The surface this minibinder covers is a stretch of beta sheet on a bacterial cytoplasmic protein. Valines, isoleucines and alanines make much of it hydrophobic, with a serine and several charged residues alongside. The 64-residue binder meets it mainly through a helix and a strand.

Target sequence: MVIGVLRITVLIHESRSLKDKRQVVKSIVEKVKNRFNVSVAEVDGADLWQRAEIGVAAVSNDGALVNSVMDKVLDFVDGLNLAEVSDHDIEIINI

Starting binder: SDLDRIISLRLDKEIDGKRGVRTISVKDRAAPAMAAAIFRAFKAAGIHNVRIEAESGEVLMQPQ

A model of the two together, with the target as the first chain:
Amino acid sequence: MVIGVLRITVLIHESRSLKDKRQVVKSIVEKVKNRFNVSVAEVDGADLWQRAEIGVAAVSNDGALVNSVMDKVLDFVDGLNLAEVSDHDIEIINI
Amino acid sequence: SDLDRIISLRLDKEIDGKRGVRTISVKDRAAPAMAAAIFRAFKAAGIHNVRIEAESGEVLMQPQ
């Protein structure tokens, strides 16, 4: 049994308001949910106009799959071109 | 018969790998929302006997 946890810091340089940032983050979150069987949400930066932290989690008996999925989610978010990925952290834990 | 699994969210950068307790490094402000996301991931995998605590000992998520 394995848990994968991914944190992604995104920068939305063209955002001019909390509304602008929230629309971009909502789009990222929904696109991830539609492509991957993972838990995803904004986890920090709710009051920031141009920055958000996105958290991703998955649990499976297939540890290689969990590791692969975390990497693929990161690459997917980066490839959307909706925001700049400025930092990330991936933890894969056997439980 | 109930399986208790305890995941401790550590709000500092040190990791403690004890059996039945695992540590995930998160920022203080991110801990509640990250714990909720992790809890949902366990629930989606059919695992409901999970407790998630902050380093302070505060219970962030637990079975109903």

All structures and outcomes here are computed from models of the interface, not measured. Each variant is built on the current lead, initially the starting binder.

The first variant puts arginine in place of Ser25, whose backbone hydrogen-bonds to target Glu91, and methionine in place of Ile38, a helix residue resting on target Ile3 and Val5. Relative to the current lead, it is predicted to bind worse. Methionine keeps both partners, but arginine finds none and the binder shifts. Losing the backbone bond may loosen the strand, though either substitution could be responsible.

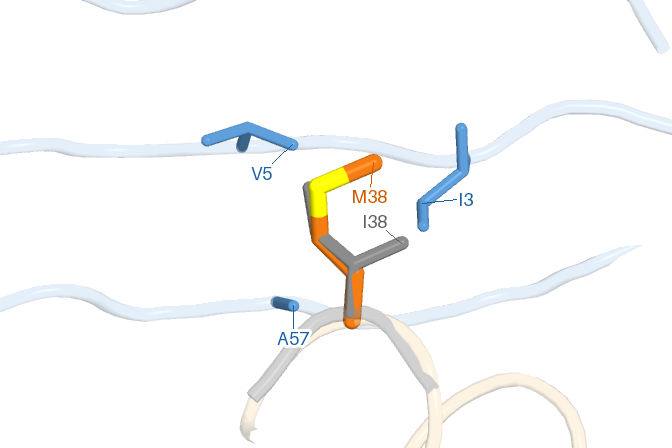
Methionine (orange) in place of Ile38 (gray), with target Ile3, Val5 and Ala57 in blue. Dashes in these pictures mark polar contacts in a single prediction; the text goes by what most predictions agree on, which may be fewer bonds.

Next come leucine in place of Ile15, which has no steady contact, and serine in place of Arg22, a strand residue that lies against target Ile93 and Ile95 and hydrogen-bonds to the Asn94 backbone. With both made, binding is expected to be poorer. Neither newcomer holds the target, the binder moves, and its Ile24 and Ser25 lose contacts. Serine is probably too short to cover the two isoleucines.

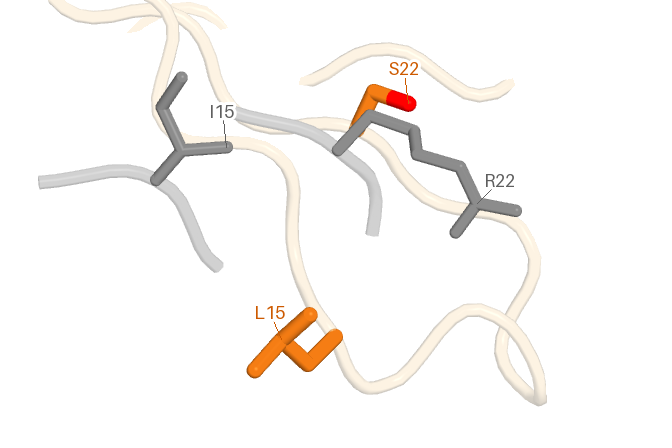
Serine in place of Arg22 and leucine in place of Ile15, with the old binder overlaid on the new pose.

Glycine in place of Lys13, which makes no lasting contact, is paired with valine in place of Ala37, a helix residue whose backbone hydrogen-bonds to target Ser39. Predicted affinity improves, and this becomes the current lead. Valine keeps the bond and nestles against target Ser39, Val56 and Ala57, while binder Ile15 reaches target Met1. Valine plausibly fills space that alanine leaves empty, although glycine may help indirectly.

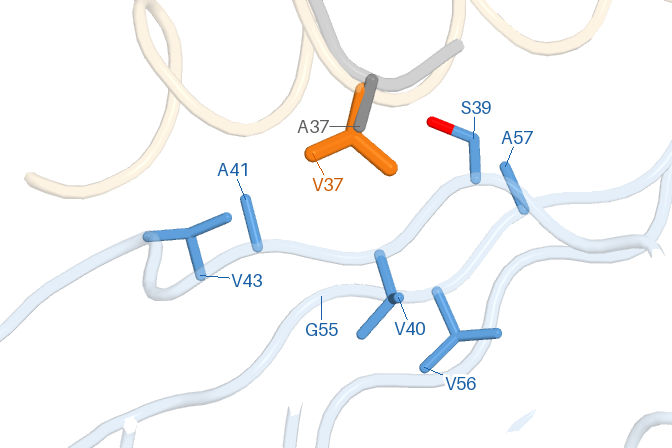
Valine in place of Ala37, near target Ser39, Val56 and Ala57.

Arginine in place of Ser25, the backbone partner of target Glu91, returns alongside isoleucine in place of Ala30, which sits on target Val43. The prediction flags this pair as probably looser than the current lead. Neither new residue keeps a steady contact, and the binder shifts. Isoleucine may be too bulky here, but arginine is also suspect, since both variants carrying it lose the same backbone bond.

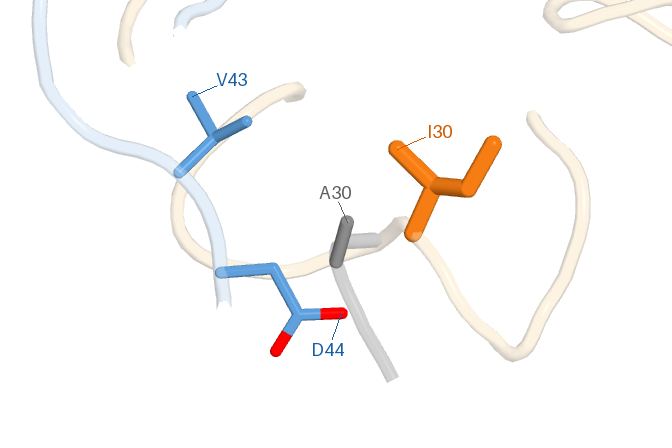
Isoleucine in place of Ala30, near target Val43 and Asp44.

Another variant has aspartate in place of Lys27 and glutamine in place of Arg29. Both old residues lie near the like-charged target Arg51, and Arg29 forms a salt bridge with target Asp44. Modelled binding is about the same, so the lead stays. Aspartate has no steady partner, and glutamine only grazes target Val43 and Asp44. Reduced repulsion may offset the lost bridge, or these charges may simply contribute little.

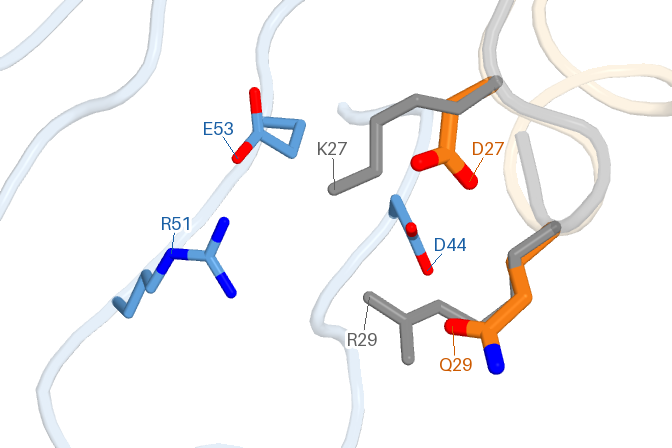
Aspartate in place of Lys27 and glutamine in place of Arg29, with target Asp44, Arg51 and Glu53.

Leucine in place of the binder's Ala41 alters a helix position facing target Ala57 and Ala58. With this single substitution, predicted binding is far poorer. Leucine additionally touches target Ile3, Ser39 and Val59, but binder Val37 loses target Ala57 and binder Phe42 loses target Val59. The larger side chain probably props the helix off the sheet, gaining contacts at its neighbors' expense.

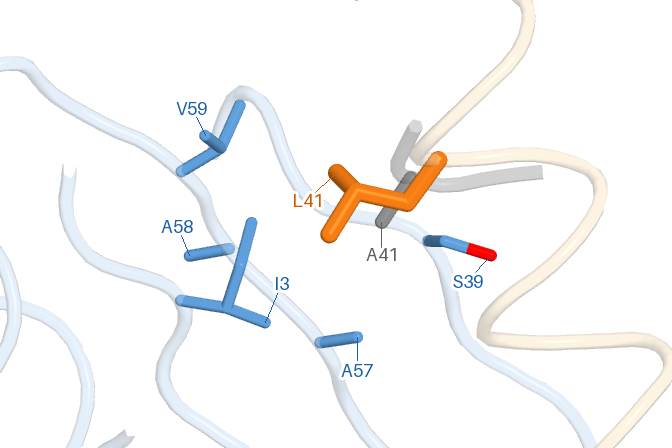
Leucine in place of binder Ala41, with target Ile3, Ser39, Ala57, Ala58 and Val59.

Valine in place of Arg22, which covers target Ile93 and Ile95, comes with phenylalanine in place of Val37, which meets target Ser39, Val56 and Ala57. Computed affinity is severely compromised. The model cannot place this binder reliably, so there are no new contacts to interpret. An aromatic ring may not fit between helix and sheet, but the two substitutions cannot be separated.

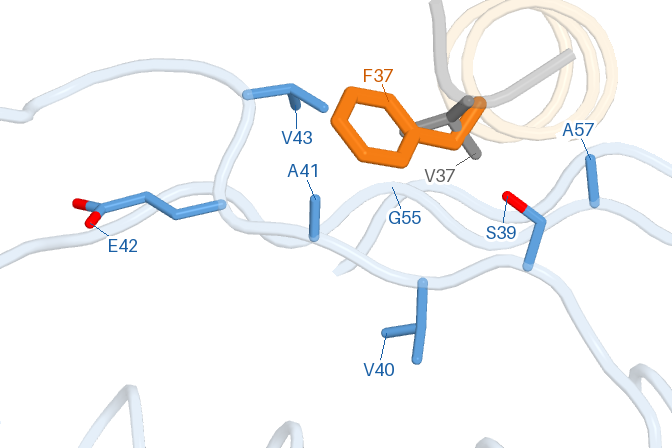
Phenylalanine in place of Val37, overlaid on the earlier pose near target Ser39, Gly55 and Ala57.

Tryptophan in place of Ile38 changes the helix residue lying over target Ile3 and Val5. The model marks it as probably looser than the current lead. Tryptophan keeps both partners, but binder Ile24 loses them, and binder Ile15 leaves target Met1. The broad ring seems to crowd other side chains off this patch.

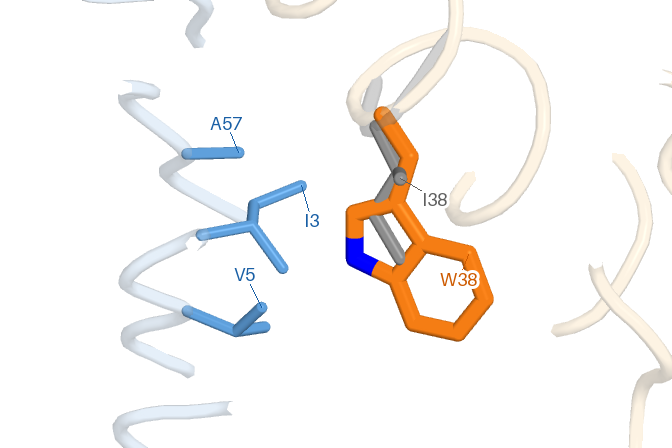
Tryptophan in place of Ile38, with target Ile3, Val5 and Ala57.

Alanine in place of Ile24, a strand residue touching target Ile3, Val5 and Ile93, is combined with lysine in place of Asp28, which has no steady partner. This variant is predicted to bind better and becomes the current lead. Alanine only brushes target Glu91 and Ile93, and lysine makes no lasting contact, so the contacts do not explain the gain. Relief of crowding or the change in charge might contribute.

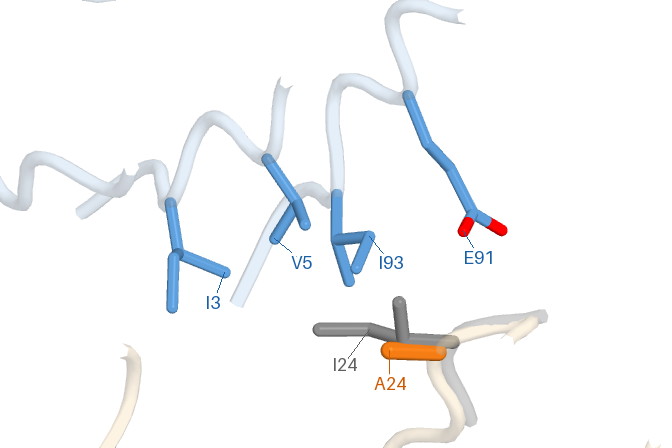
Alanine in place of Ile24, with target Ile3, Val5, Glu91 and Ile93.

Glutamine in place of Ala33 lengthens a helix side chain that rests on target Val43. With this substitution, binding is expected to be comparable, and the lead keeps alanine. Glutamine touches the same valine and nothing new, suggesting that its polar end points toward solvent.

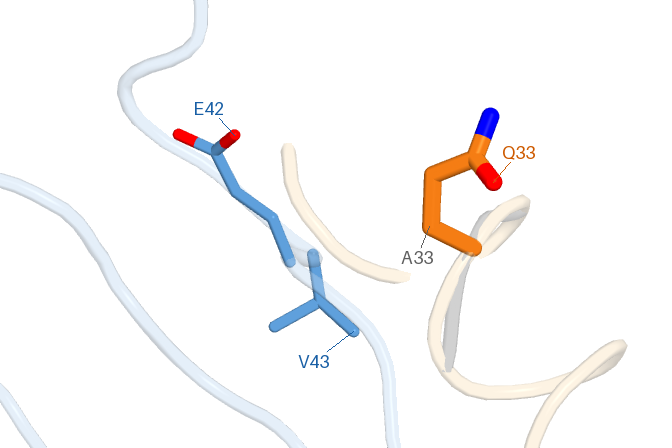
Glutamine in place of Ala33, beside target Glu42 and Val43.

Tryptophan goes in place of Arg40, a helix residue that only skims the target's Ser39, Val40 and Ala41. Predicted affinity is essentially unaltered, and the lead stands. The ring makes just a glancing contact with target Ser39, so it probably buries too little surface to help.

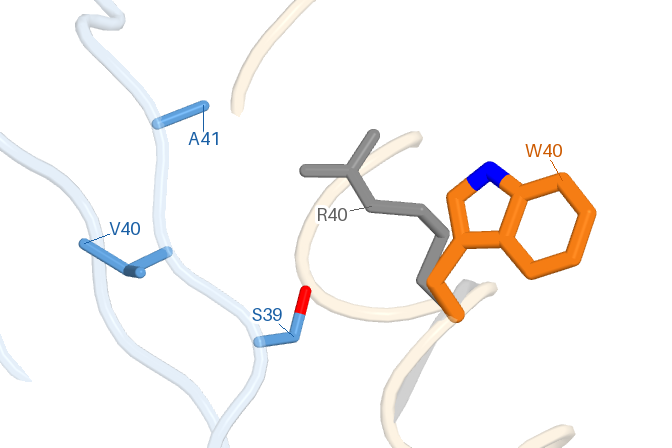
Tryptophan in place of Arg40, near target Ser39, Val40 and Ala41.

The next pair is alanine in place of Arg29, salt-bridged to target Asp44, and isoleucine in place of Val37, now seated on target Ser39, Ala41, Val56 and Ala57. It is flagged as likely to be looser in the model. The bridge disappears, isoleucine trades packing against target Ser39 and Ala41 for Gly55, and binder Met34 loses target Val5 and Gly55. Since an earlier variant tolerates losing the bridge, crowding by isoleucine is the likelier cause.

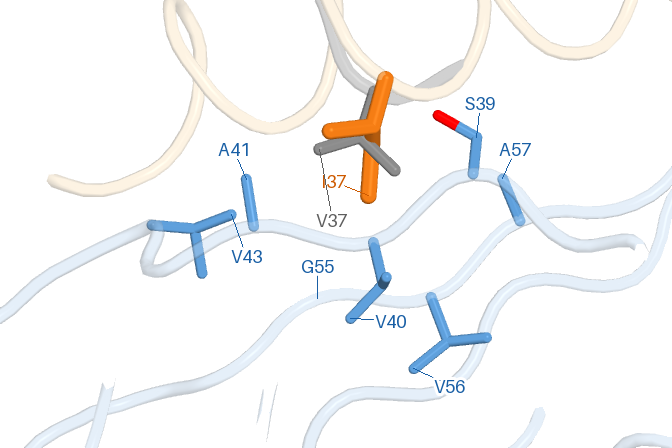
Isoleucine in place of Val37, near target Ser39, Gly55, Val56 and Ala57.

Asparagine in place of Ala24 and glutamine in place of Arg40 alter two light contacts, the former with target Glu91 and Ile93, the latter around target Ser39. Against the current lead, predicted binding is worse. Glutamine settles against target Ser39, but asparagine finds no partner, and binder Arg22 loses target Ile93 and Asn94. A polar group beside the hydrophobic patch may unsettle the strand, though the pairing leaves this uncertain.

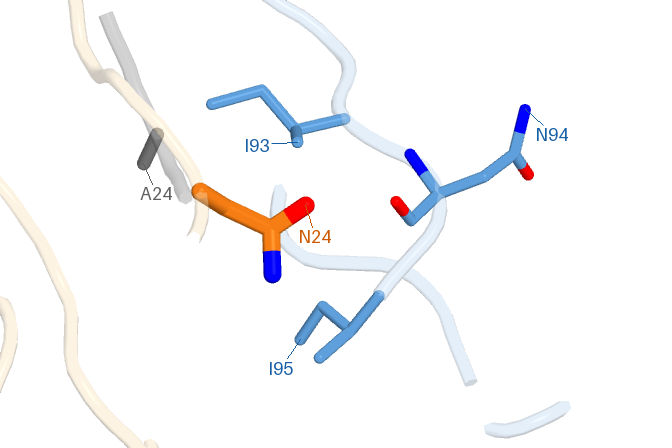
Asparagine in place of Ala24, with the old binder overlaid on the new pose near target Ile93, Asn94 and Ile95.

Isoleucine in place of Gly13 adds a side chain at a position in the first strand with no steady target contact. With it, binding is expected to be better, and this becomes the current lead. The isoleucine rests on target Ile95, taking over a contact that binder Ile15 has been making. It may cover that residue more effectively, and its branched side chain also suits a strand better than flexible glycine does.

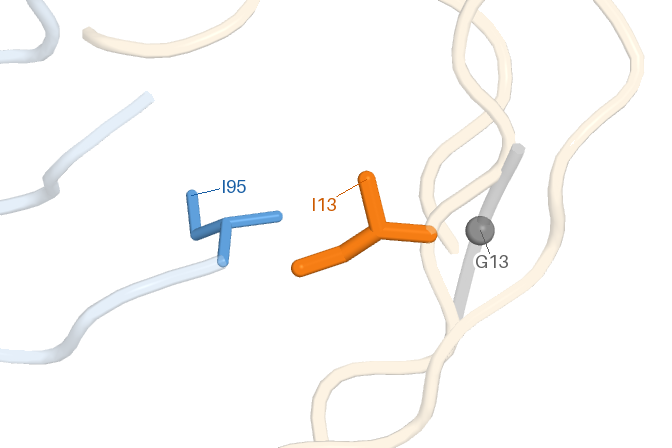
Isoleucine in place of Gly13, beside target Ile95.

Asparagine in place of Val37, which sits on target Ser39, Ala41, Val56 and Ala57, accompanies tyrosine in place of Phe42, which contacts target Ile3, Val59 and Ile95. Predicted affinity falls sharply. Tyrosine keeps the same partners. Asparagine hydrogen-bonds to target Ser39, Val40 and Gly55 but gives up most of valine's packing, and binder Met34 loses target Val5 and Gly55. The new bonds may not repay the cost of stripping water from an amide, and tyrosine's hydroxyl could add a penalty.

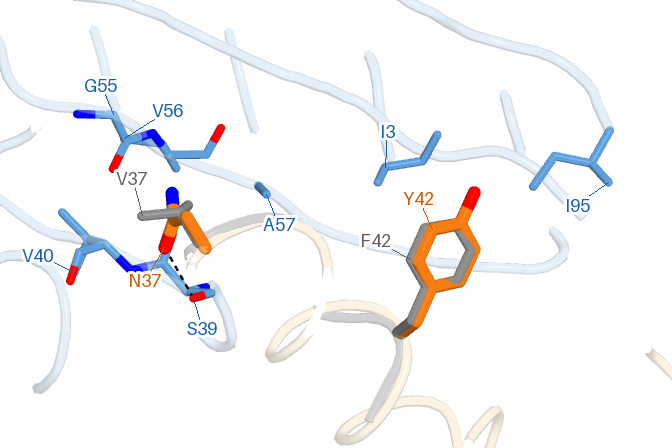
Asparagine in place of Val37 and tyrosine in place of Phe42, near target Ile3, Ser39, Val40, Gly55 and Ile95.

Isoleucine goes in place of Arg22, which spans target Ile93 and Ile95 and bonds to the Asn94 backbone. The variant is predicted to bind about as well as the current lead, which keeps arginine. The hydrogen bond goes, but both hydrophobic contacts remain, suggesting that nonpolar coverage is enough here.

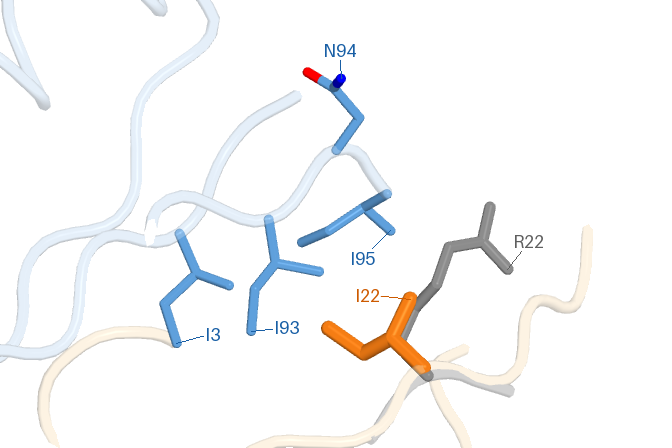
Isoleucine in place of Arg22, with target Ile3, Ile93, Asn94 and Ile95.

The best design overall carries isoleucine in place of Lys13, alanine in place of Ile24, lysine in place of Asp28 and valine in place of Ala37. It is predicted to bind far better than the start, with a confidently modelled interface.

Final binder: SDLDRIISLRLDIEIDGKRGVRTASVKKRAAPAMAAVIFRAFKAAGIHNVRIEAESGEVLMQPQ

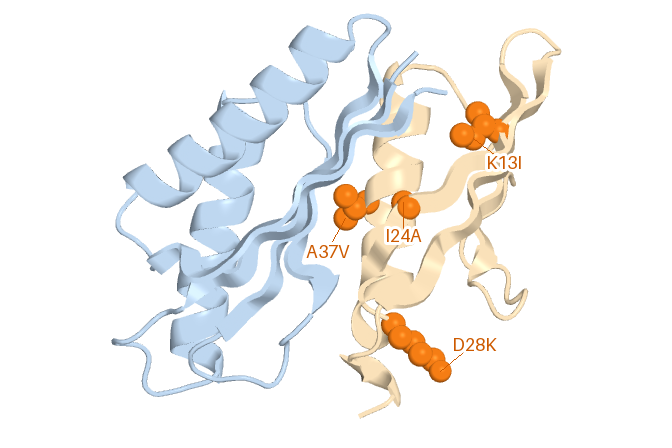
The final complex, with the target pale blue, the binder pale orange and side chains that differ from the start as orange spheres.

For this target, the predictions favor a hydrophobic helix face that lies close against the sheet. Binder Met34, Ile38 and Phe42 cover target Ile3, Val5, Val43 and Val59, with alanines at binder positions 30, 41 and 45 completing the face. Valine looks best suited to position 37, although every substitution there comes paired with another. Extra bulk at 38 and especially 41 is disfavored, as are the variants with larger or polar residues at 37.

On the binder's strands, the predictions favor isoleucine at 13 against target Ile95, and arginine or isoleucine at 22 across target Ile93 and Ile95. The best design also has a small residue at 24 and keeps the backbone bond from Ser25 to target Glu91. Binder positions 27, 29, 33 and 40 appear more forgiving. The main thing to avoid is a side chain that gains contacts of its own while pulling its neighbors off the target.